Our target is a YkgJ family cysteine cluster protein from Alteromonas: MQILEKKYDAANQVATSNFKKLSDSMPVELDRKEAKIATRLTKANMPVMKKLNRLYELMDDLSKHVQMFTPCAKGCNYCCTYPVTLSDIEIQKIENVTGVNRKAIIVKQEREKFTPCPFLKSGACSIYDARPFVCRRHVTMTETNEWCKPENAFEYSFPLLSFTEINKSYDLIRVESGNPSLVDIRDVF

Our starting design is a minibinder of 65 residues: GREMKQINTNAIIAANLEFDLKGAIIWAEKQFKTNPKLTIEERIKLLEEVIEKAERLKKYLKSLQ

A model of the two together, with the target as the first chain:
């Protein structure tokens, strides 16, 4: 226990260093795109699904830079056992991309904290390219994924990266879609 | 811009409930301002969704005490 707490403190120091390195090396073009994405999507005259795809494209571009400073990658699955929420536009995207249809009747359920996502197959996300926003956003700055493990994730705070205009854009898209409610993916599929 | 926040999974769940509540509030405000055919019954329904999401967030936060 004391050894793990020393490792936790050291992990947070590494995360602070990683965030500084990420920030100092952020390409100017990516910074500009992130700063303007919410305004650009608000003004754009396009279908809301295309707005979501534009947002995800920028998130993917940011991820190419961010991935050098995070253990988060395809095949990491601890957060797939925690609640995953998504909006109706994201449900539509999953249906369109994967051909998997939402349940005919959706019943909200109280669930155990560690109930796996229905798309967690053989230890990996089977719909990685169609992941909900929260799954794309969830990025820790620690060196390893140790703190995302079930035994740690509710007991320790860990350093998560956030982009303010990405979050704002997602909120705007949900509202524009006409159905901004967030539901649990386990209730829907 | 970017930031890094210390947050545990309980706080992430709470934040998602807050985002859900925020969405319901923004949607209701948009309907109140821009929908001239919005009936009293529909106004009540929009408010009920806001209240439900607020109560869900409150219940979750109480469970962490």
């Amino acid at each position: 226990m004391q050894i793990l707490e020393k490792k936790y403190d050291a992990a947070n120091q590494v995360a602070t260093s990683n965030f500084k390195k990420l920030s100092d090396s952020m390409p100017v073009e990516l910074d500009r795109k992130e700063a303007k994405i919410a305004t650009r999507l608000t003004k754009a005259n396009m279908p809301v699904m295309k707005k979501l795809n534009r947002l995800y494209e920028l998130m993917d571009d940011l991820s190419k830079h961010v991935q050098m400073f995070t253990p988060c990658a395809k095949g990491c699955n601890y957060c797939c056992t925690y609640p995953v929420t998504l909006s109706d536009i994201e449900i539509q995207k999953i249906e369109n991309v994967t051909g998997v249809n939402r349940k005919a009747i959706i019943v909200k359920q109280e669930r155990e904290k560690f109930t796996p996502c229905p798309f967690l197959k053989s230890g990996a996300c089977s719909i990685y390219d169609a992941r909900p926003f929260v799954c794309r956003r969830h990025v820790t700055m620690t060196e390893t994924n140790e703190w995302c493990k079930p035994e740690n994730a509710f007991e320790y705070s860990f350093p998560l990266l956030s982009f303010t205009e990405i979050n704002k854009s997602y909120d705007l898209i949900r509202v524009e879609s006409g159905n901004p409610s967030l539901v649990d993916i386990r209730d829907v599929f | 811009g970017r930031e890094m926040k210390q947050i545990n999974t309980n706080a992430i769940i709470a934040a998602n409930l807050e985002f859900d509540l925020k969405g319901a509030i923004i949607w209701a405000e948009k309907q109140f301002k821009t929908n001239p055919k919005l009936t009293i019954e529909e106004r009540i329904k929009l408010l009920e969704e806001v209240i439900e999401k607020a109560e869900r967030l409150k219940k979750y936060l109480k469970s962490l005490q």

Let's begin with the site. The binder's opening strand pairs with target residues F158 to S162. Its first helix runs from target Y82 and F154 toward V175 and L182, and its second helix reaches target K108 and S181. All the structures are computed, and calculation, not experiment, tells us whether a replacement strengthens, weakens or maintains binding. Each variant is built on the current lead and compared with it.

We first try R2F with N16Y, which is predicted to bind more weakly. Phenylalanine keeps the arginine's packing against target F19, M26 and F163, but cannot form its salt bridge to D31. Tyrosine 16 gains a hydrogen bond to target R137. The lost bridge may outweigh that gain, though either replacement could be responsible.

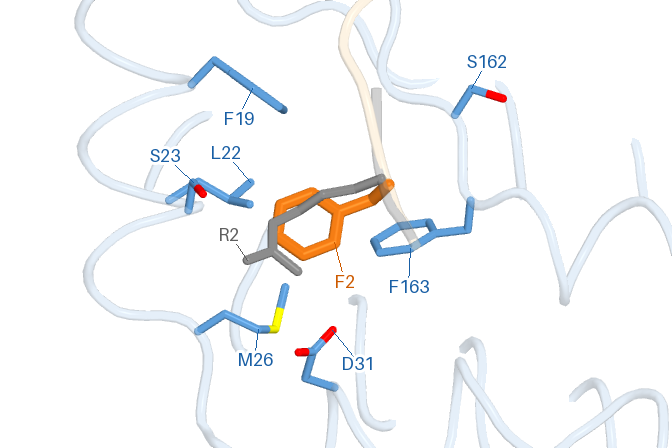
R2F near target F19, M26 and D31, with the old side chain gray, the new one orange and target residues blue. In every panel, a dashed line is a polar contact in that particular model; a bond that most other predictions lack is treated as absent in the text.

W27Y, in the first helix, is predicted to be neutral. Both rings rest on target G178 and P180, and tyrosine adds a hydrogen bond to the G178 backbone without evident benefit. We keep tryptophan.

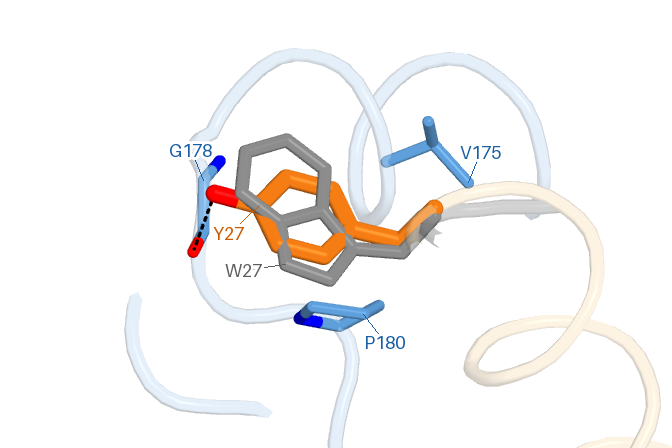
W27Y beside target V175, G178 and P180.

T9Y with W27Q also comes out level in the calculation. At the start of the helix, tyrosine trades threonine's side-chain hydrogen bond to target A153 for one to H138. Glutamine bonds to the backbone of target G178 and still touches P180. The contacts shift, but the current lead stays.

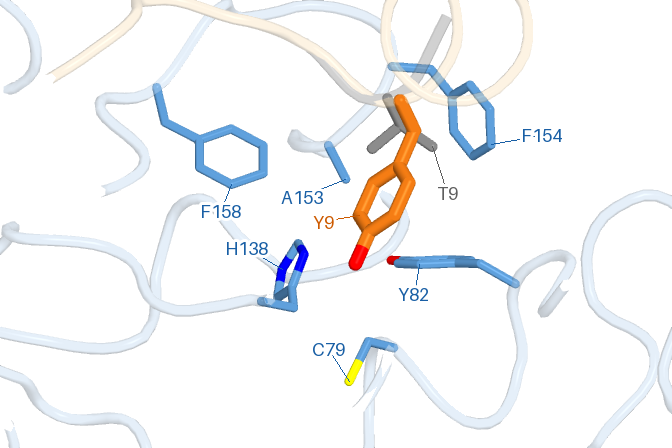
T9Y among target Y82, H138, A153 and F154.

Next, I12Y with R56Q is disfavored by the calculation. Isoleucine 12 lies against target L160, whereas tyrosine only grazes V134, R137 and H138. Removing arginine 56 should relieve repulsion from target K108, so the lost hydrophobic contact is the likelier cause.

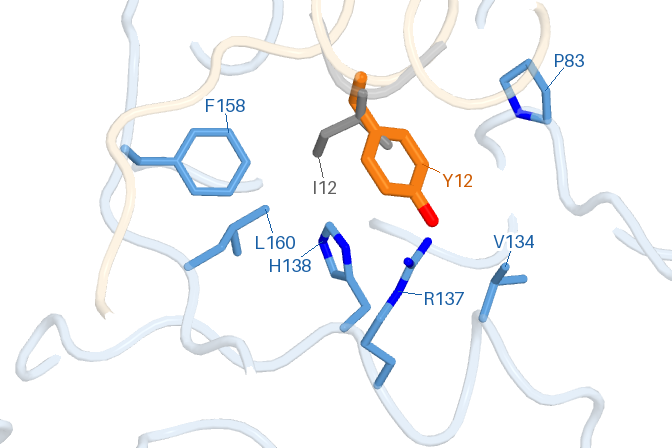
I12Y with target V134, R137, H138 and L160.

N8Y, in the loop between strand and helix, is predicted to bind worse. Asparagine makes little contact here, while tyrosine settles against target E155, Y156 and S157. Next door, however, binder T9 loses its contact with target Y82, so the ring may disturb how the helix sits.

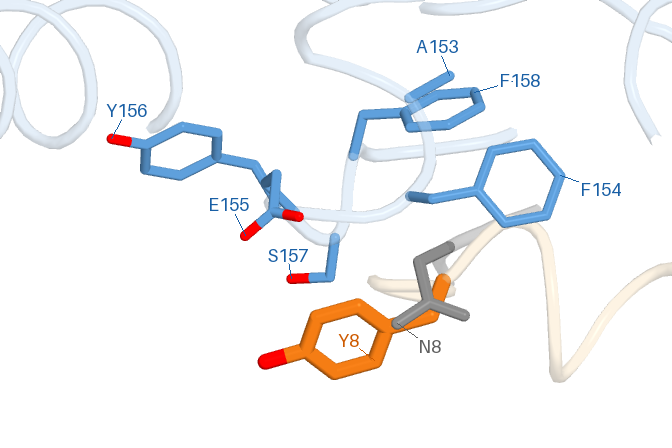
N8Y alongside target E155, Y156 and S157.

N8M with I12L is predicted to be strongly deleterious. The complex cannot be modelled reliably, so we have no new contacts to read. Leucine branches differently from isoleucine and might fit target L160 less well, but the loop replacement could matter just as much.

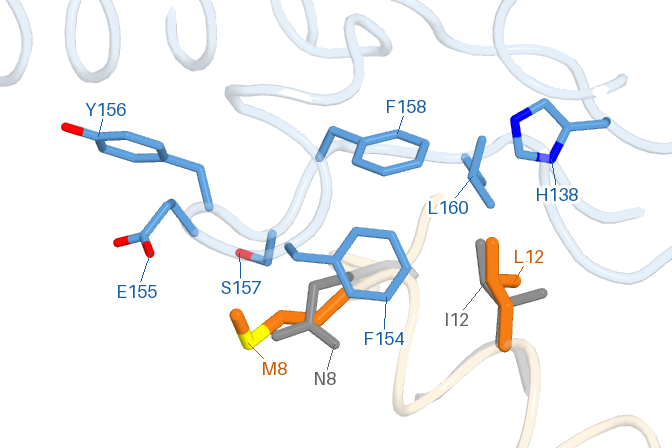
N8M and I12L near target F154, S157, F158 and L160.

Now G23Y, on its own, is predicted to bind far more weakly. The glycine lies near target R174 and P180, hardly touching them, and with tyrosine there is no dependable binding geometry. A reasonable inference is that the helix passes too close to the target to admit a ring.

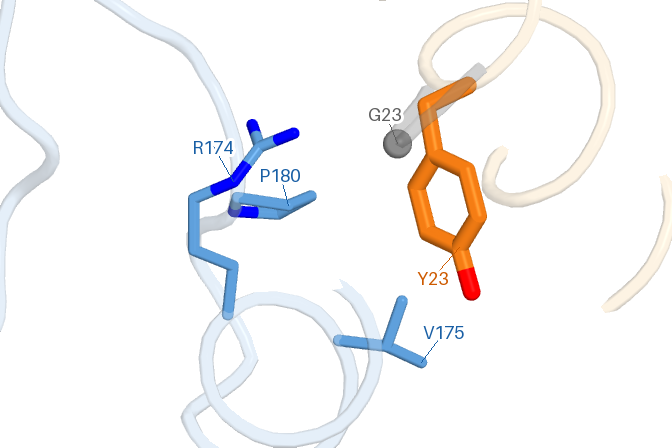
G23Y facing target R174, V175 and P180.

I12A with E52Q is inferior by the score. Alanine no longer reaches target L160, and glutamine gives up the glutamate's salt bridge to target K108. Binder N16 picks up a hydrogen bond to target T85, which apparently does not compensate. We can't say which loss costs more.

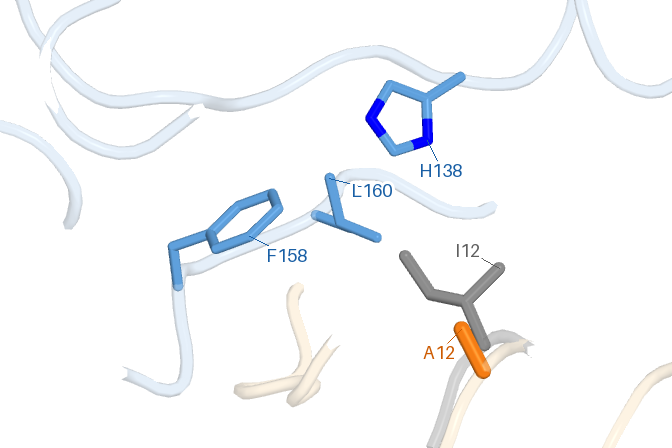
I12A near target H138, F158 and L160.

The calculation strongly disfavors R2V with W27T. No trustworthy complex emerges, so we can only reason from chemistry. Valine cannot replace arginine's salt bridge to target D31, and threonine offers target G178 and P180 much less surface than tryptophan does.

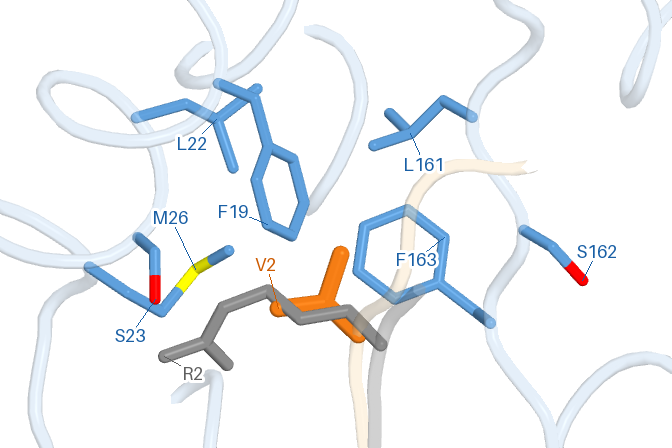
R2V among target F19, S23, M26 and F163.

Moving to the second helix, K53N with K59N is predicted to bind much worse. Lysine 53 donates a hydrogen bond to target S181, while lysine 59 only brushes E110. The variant's placement is uncertain, and those modest contacts don't explain so large a drop. The starting design remains the current lead.

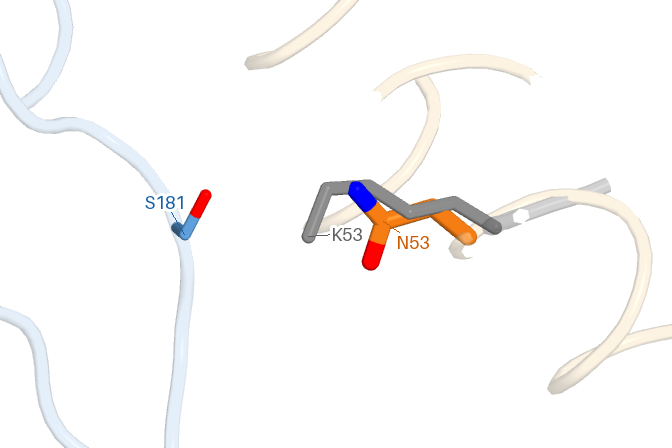
K53N next to target S181.

I7M with N16Q is favored by the calculation. Methionine does what isoleucine did, pairing its backbone with target F158 and leaning on L160. Glutamine, one carbon longer than asparagine, now reaches far enough to hydrogen bond with target T85 and the backbone of P83. That suggests position 16 supplies the gain, although we have not isolated it. We carry both replacements forward.

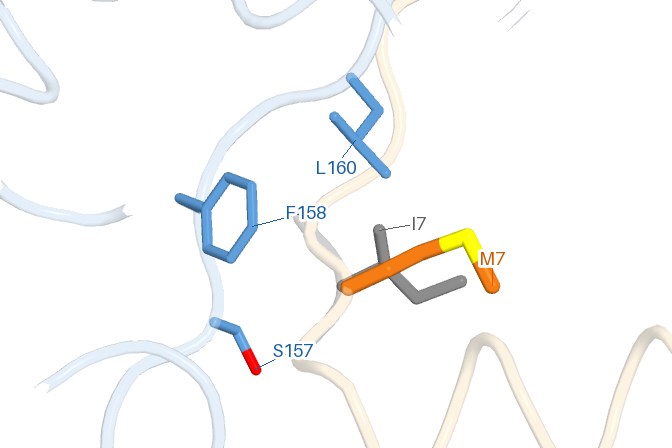
I7M beside target S157, F158 and L160.

From there, M7Y with T9G leaves predicted binding about the same. Tyrosine preserves the contacts with target F158 and L160. Glycine sheds threonine's packing against target Y82 and F154 but keeps the backbone bond to A153. Perhaps the backbone matters most at these positions. Neither replacement is kept.

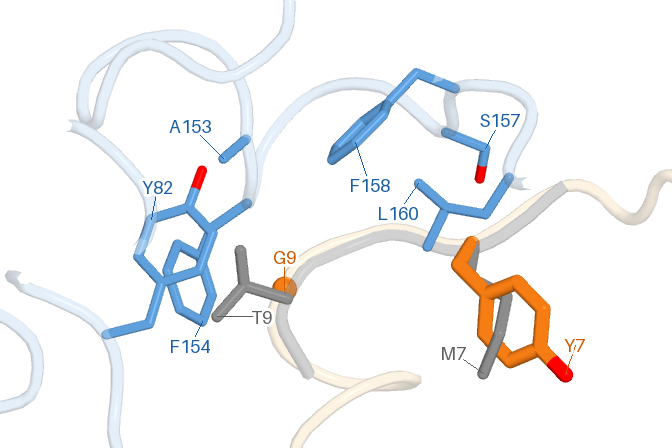
M7Y and T9G with target Y82, A153, F158 and L160.

Q16Y with G23Q is far inferior by the score, and gives no credible bound arrangement. It removes the glutamine that bonds to target P83 and T85, and again puts a side chain at position 23. Crowding at either place is plausible, since earlier variants with tyrosine at these positions also fall behind.

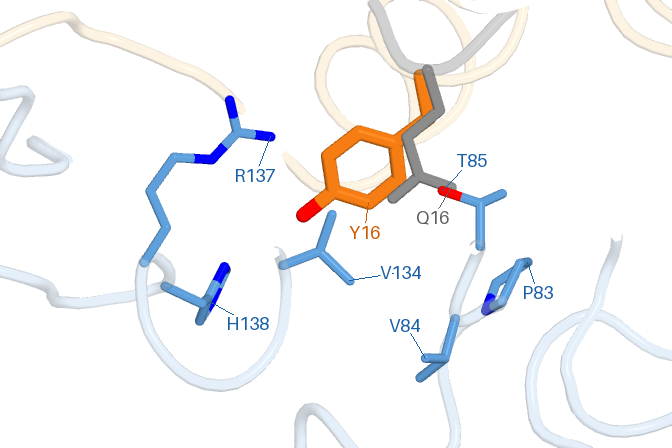
Q16Y among target P83, T85, V134 and R137.

Next comes the binder's F19M, which is predicted to bind much more tightly. Phenylalanine's only steady contact is a backbone hydrogen bond to target R174. Methionine keeps it and also nestles against target Y170 and L182. Its flexible chain probably follows a hydrophobic surface that the rigid ring cannot. Here a single replacement earns the credit, and it joins the current lead.

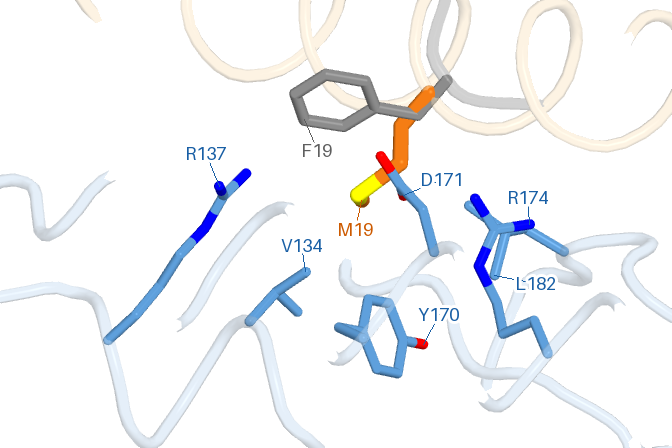
F19M near target Y170, R174 and L182.

A15E with I26L is predicted to be beneficial. Alanine has no lasting contact with the target, whereas glutamate forms a salt bridge with target R137. Leucine rests on target V175, just as isoleucine does. The new charge pair is the more obvious explanation, but the two arrive together, and we keep both.

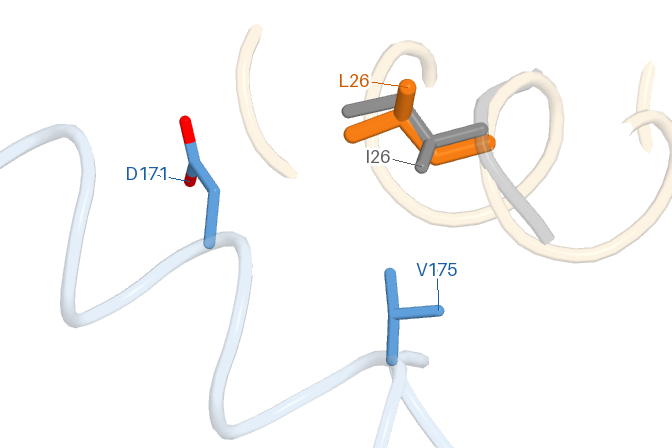
I26L beside target D171 and V175.

T9V is neutral in the calculation. Valine has nearly threonine's shape and retains its packing against target Y82, A153 and F154, along with the backbone bond. The hydroxyl's hydrogen bond to A153 disappears and seems dispensable. We stay with threonine.

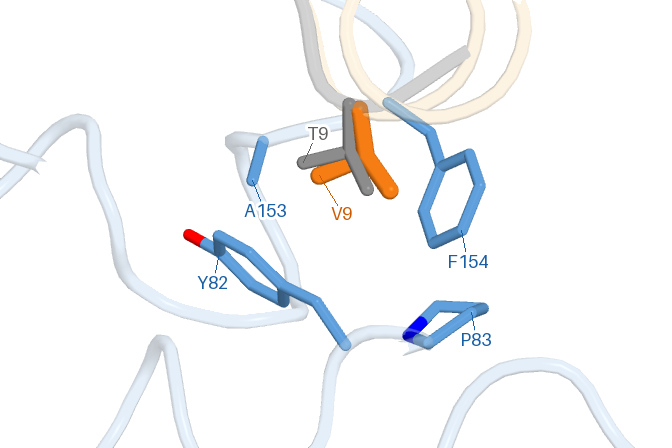
T9V with target Y82, A153 and F154.

Back on the strand, E3K with Q6F is predicted to bind about equally well. Position 3 holds target S162 through its backbone, which may be why reversing the charge is tolerated. Phenylalanine loses glutamine's hydrogen bonds to target N12 and S157 but lies against both, and contacts around binder T9 rearrange. The current lead is unchanged.

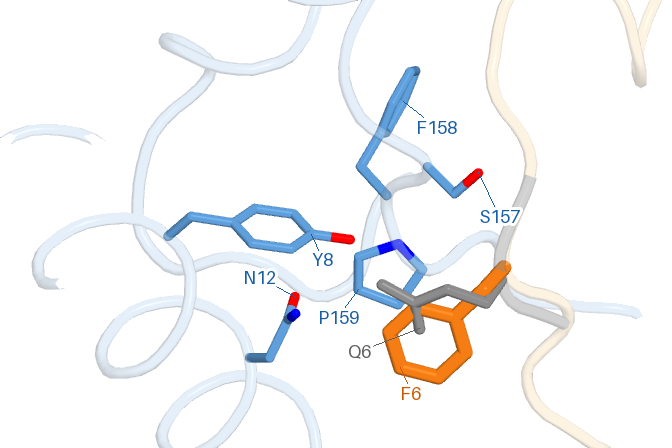
Q6F among target N12, S157, F158 and P159.

Q16H with W27M is comparable by the score. Histidine keeps a hydrogen bond to target T85 and contact with V134, though not glutamine's bonds to the target backbone. Methionine covers target G178 and P180 as tryptophan does, and also touches V175. We adopt neither.

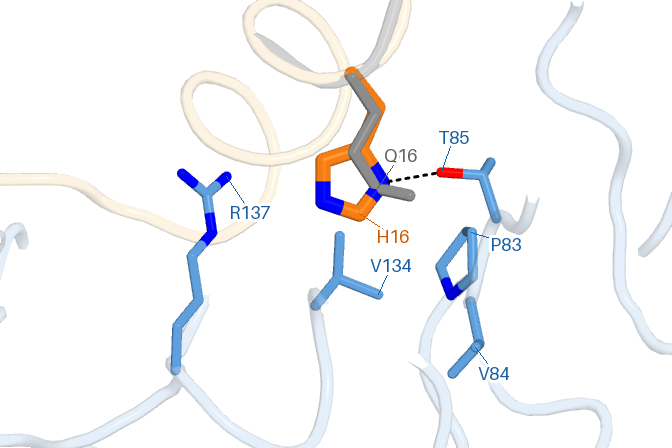
Q16H near target P83, T85 and V134.

So our best design carries I7M, A15E, N16Q, F19M and I26L, and is predicted to bind far better than the start, with a confidently modelled interface. Here is its sequence: GREMKQMNTNAIIAEQLEMDLKGAILWAEKQFKTNPKLTIEERIKLLEEVIEKAERLKKYLKSLQ

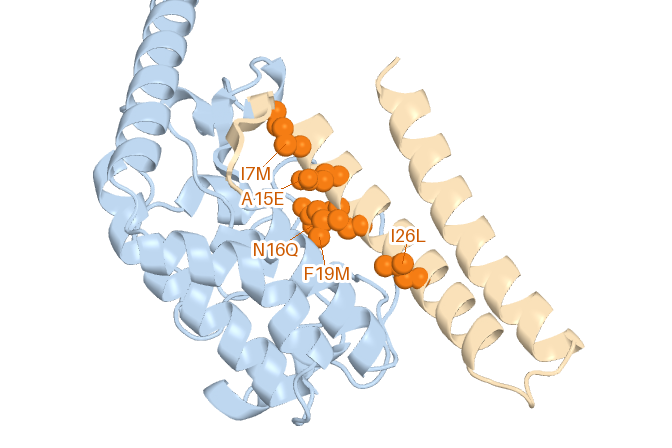
The final complex, with the target pale blue, the binder pale orange and side chains that differ from the start as orange spheres.

What, then, does this target want? The predictions favor a binder strand paired with target F158 to S162, with arginine retained at position 2 to meet target D31. Along the first helix, the clearest preference is for flexible, hydrophobic methionine at 19, against target Y170 and L182. With less certainty, because the replacements come in pairs, they favor isoleucine at 12 against target L160, an acid at 15 opposite R137, and a polar side chain at 16, glutamine or histidine, that reaches T85. An aliphatic residue at 26 covers target V175, while binder positions 3, 6, 7, 9 and 27 appear more forgiving.

As for what to avoid, the predictions argue against bulky replacements for binder G23 and N8, and against exchanging both K53 and K59 for asparagine. Added contacts alone are not enough: the favored designs keep the strand pairing and the glycine, and reach nearby target groups with side chains of suitable length and chemistry.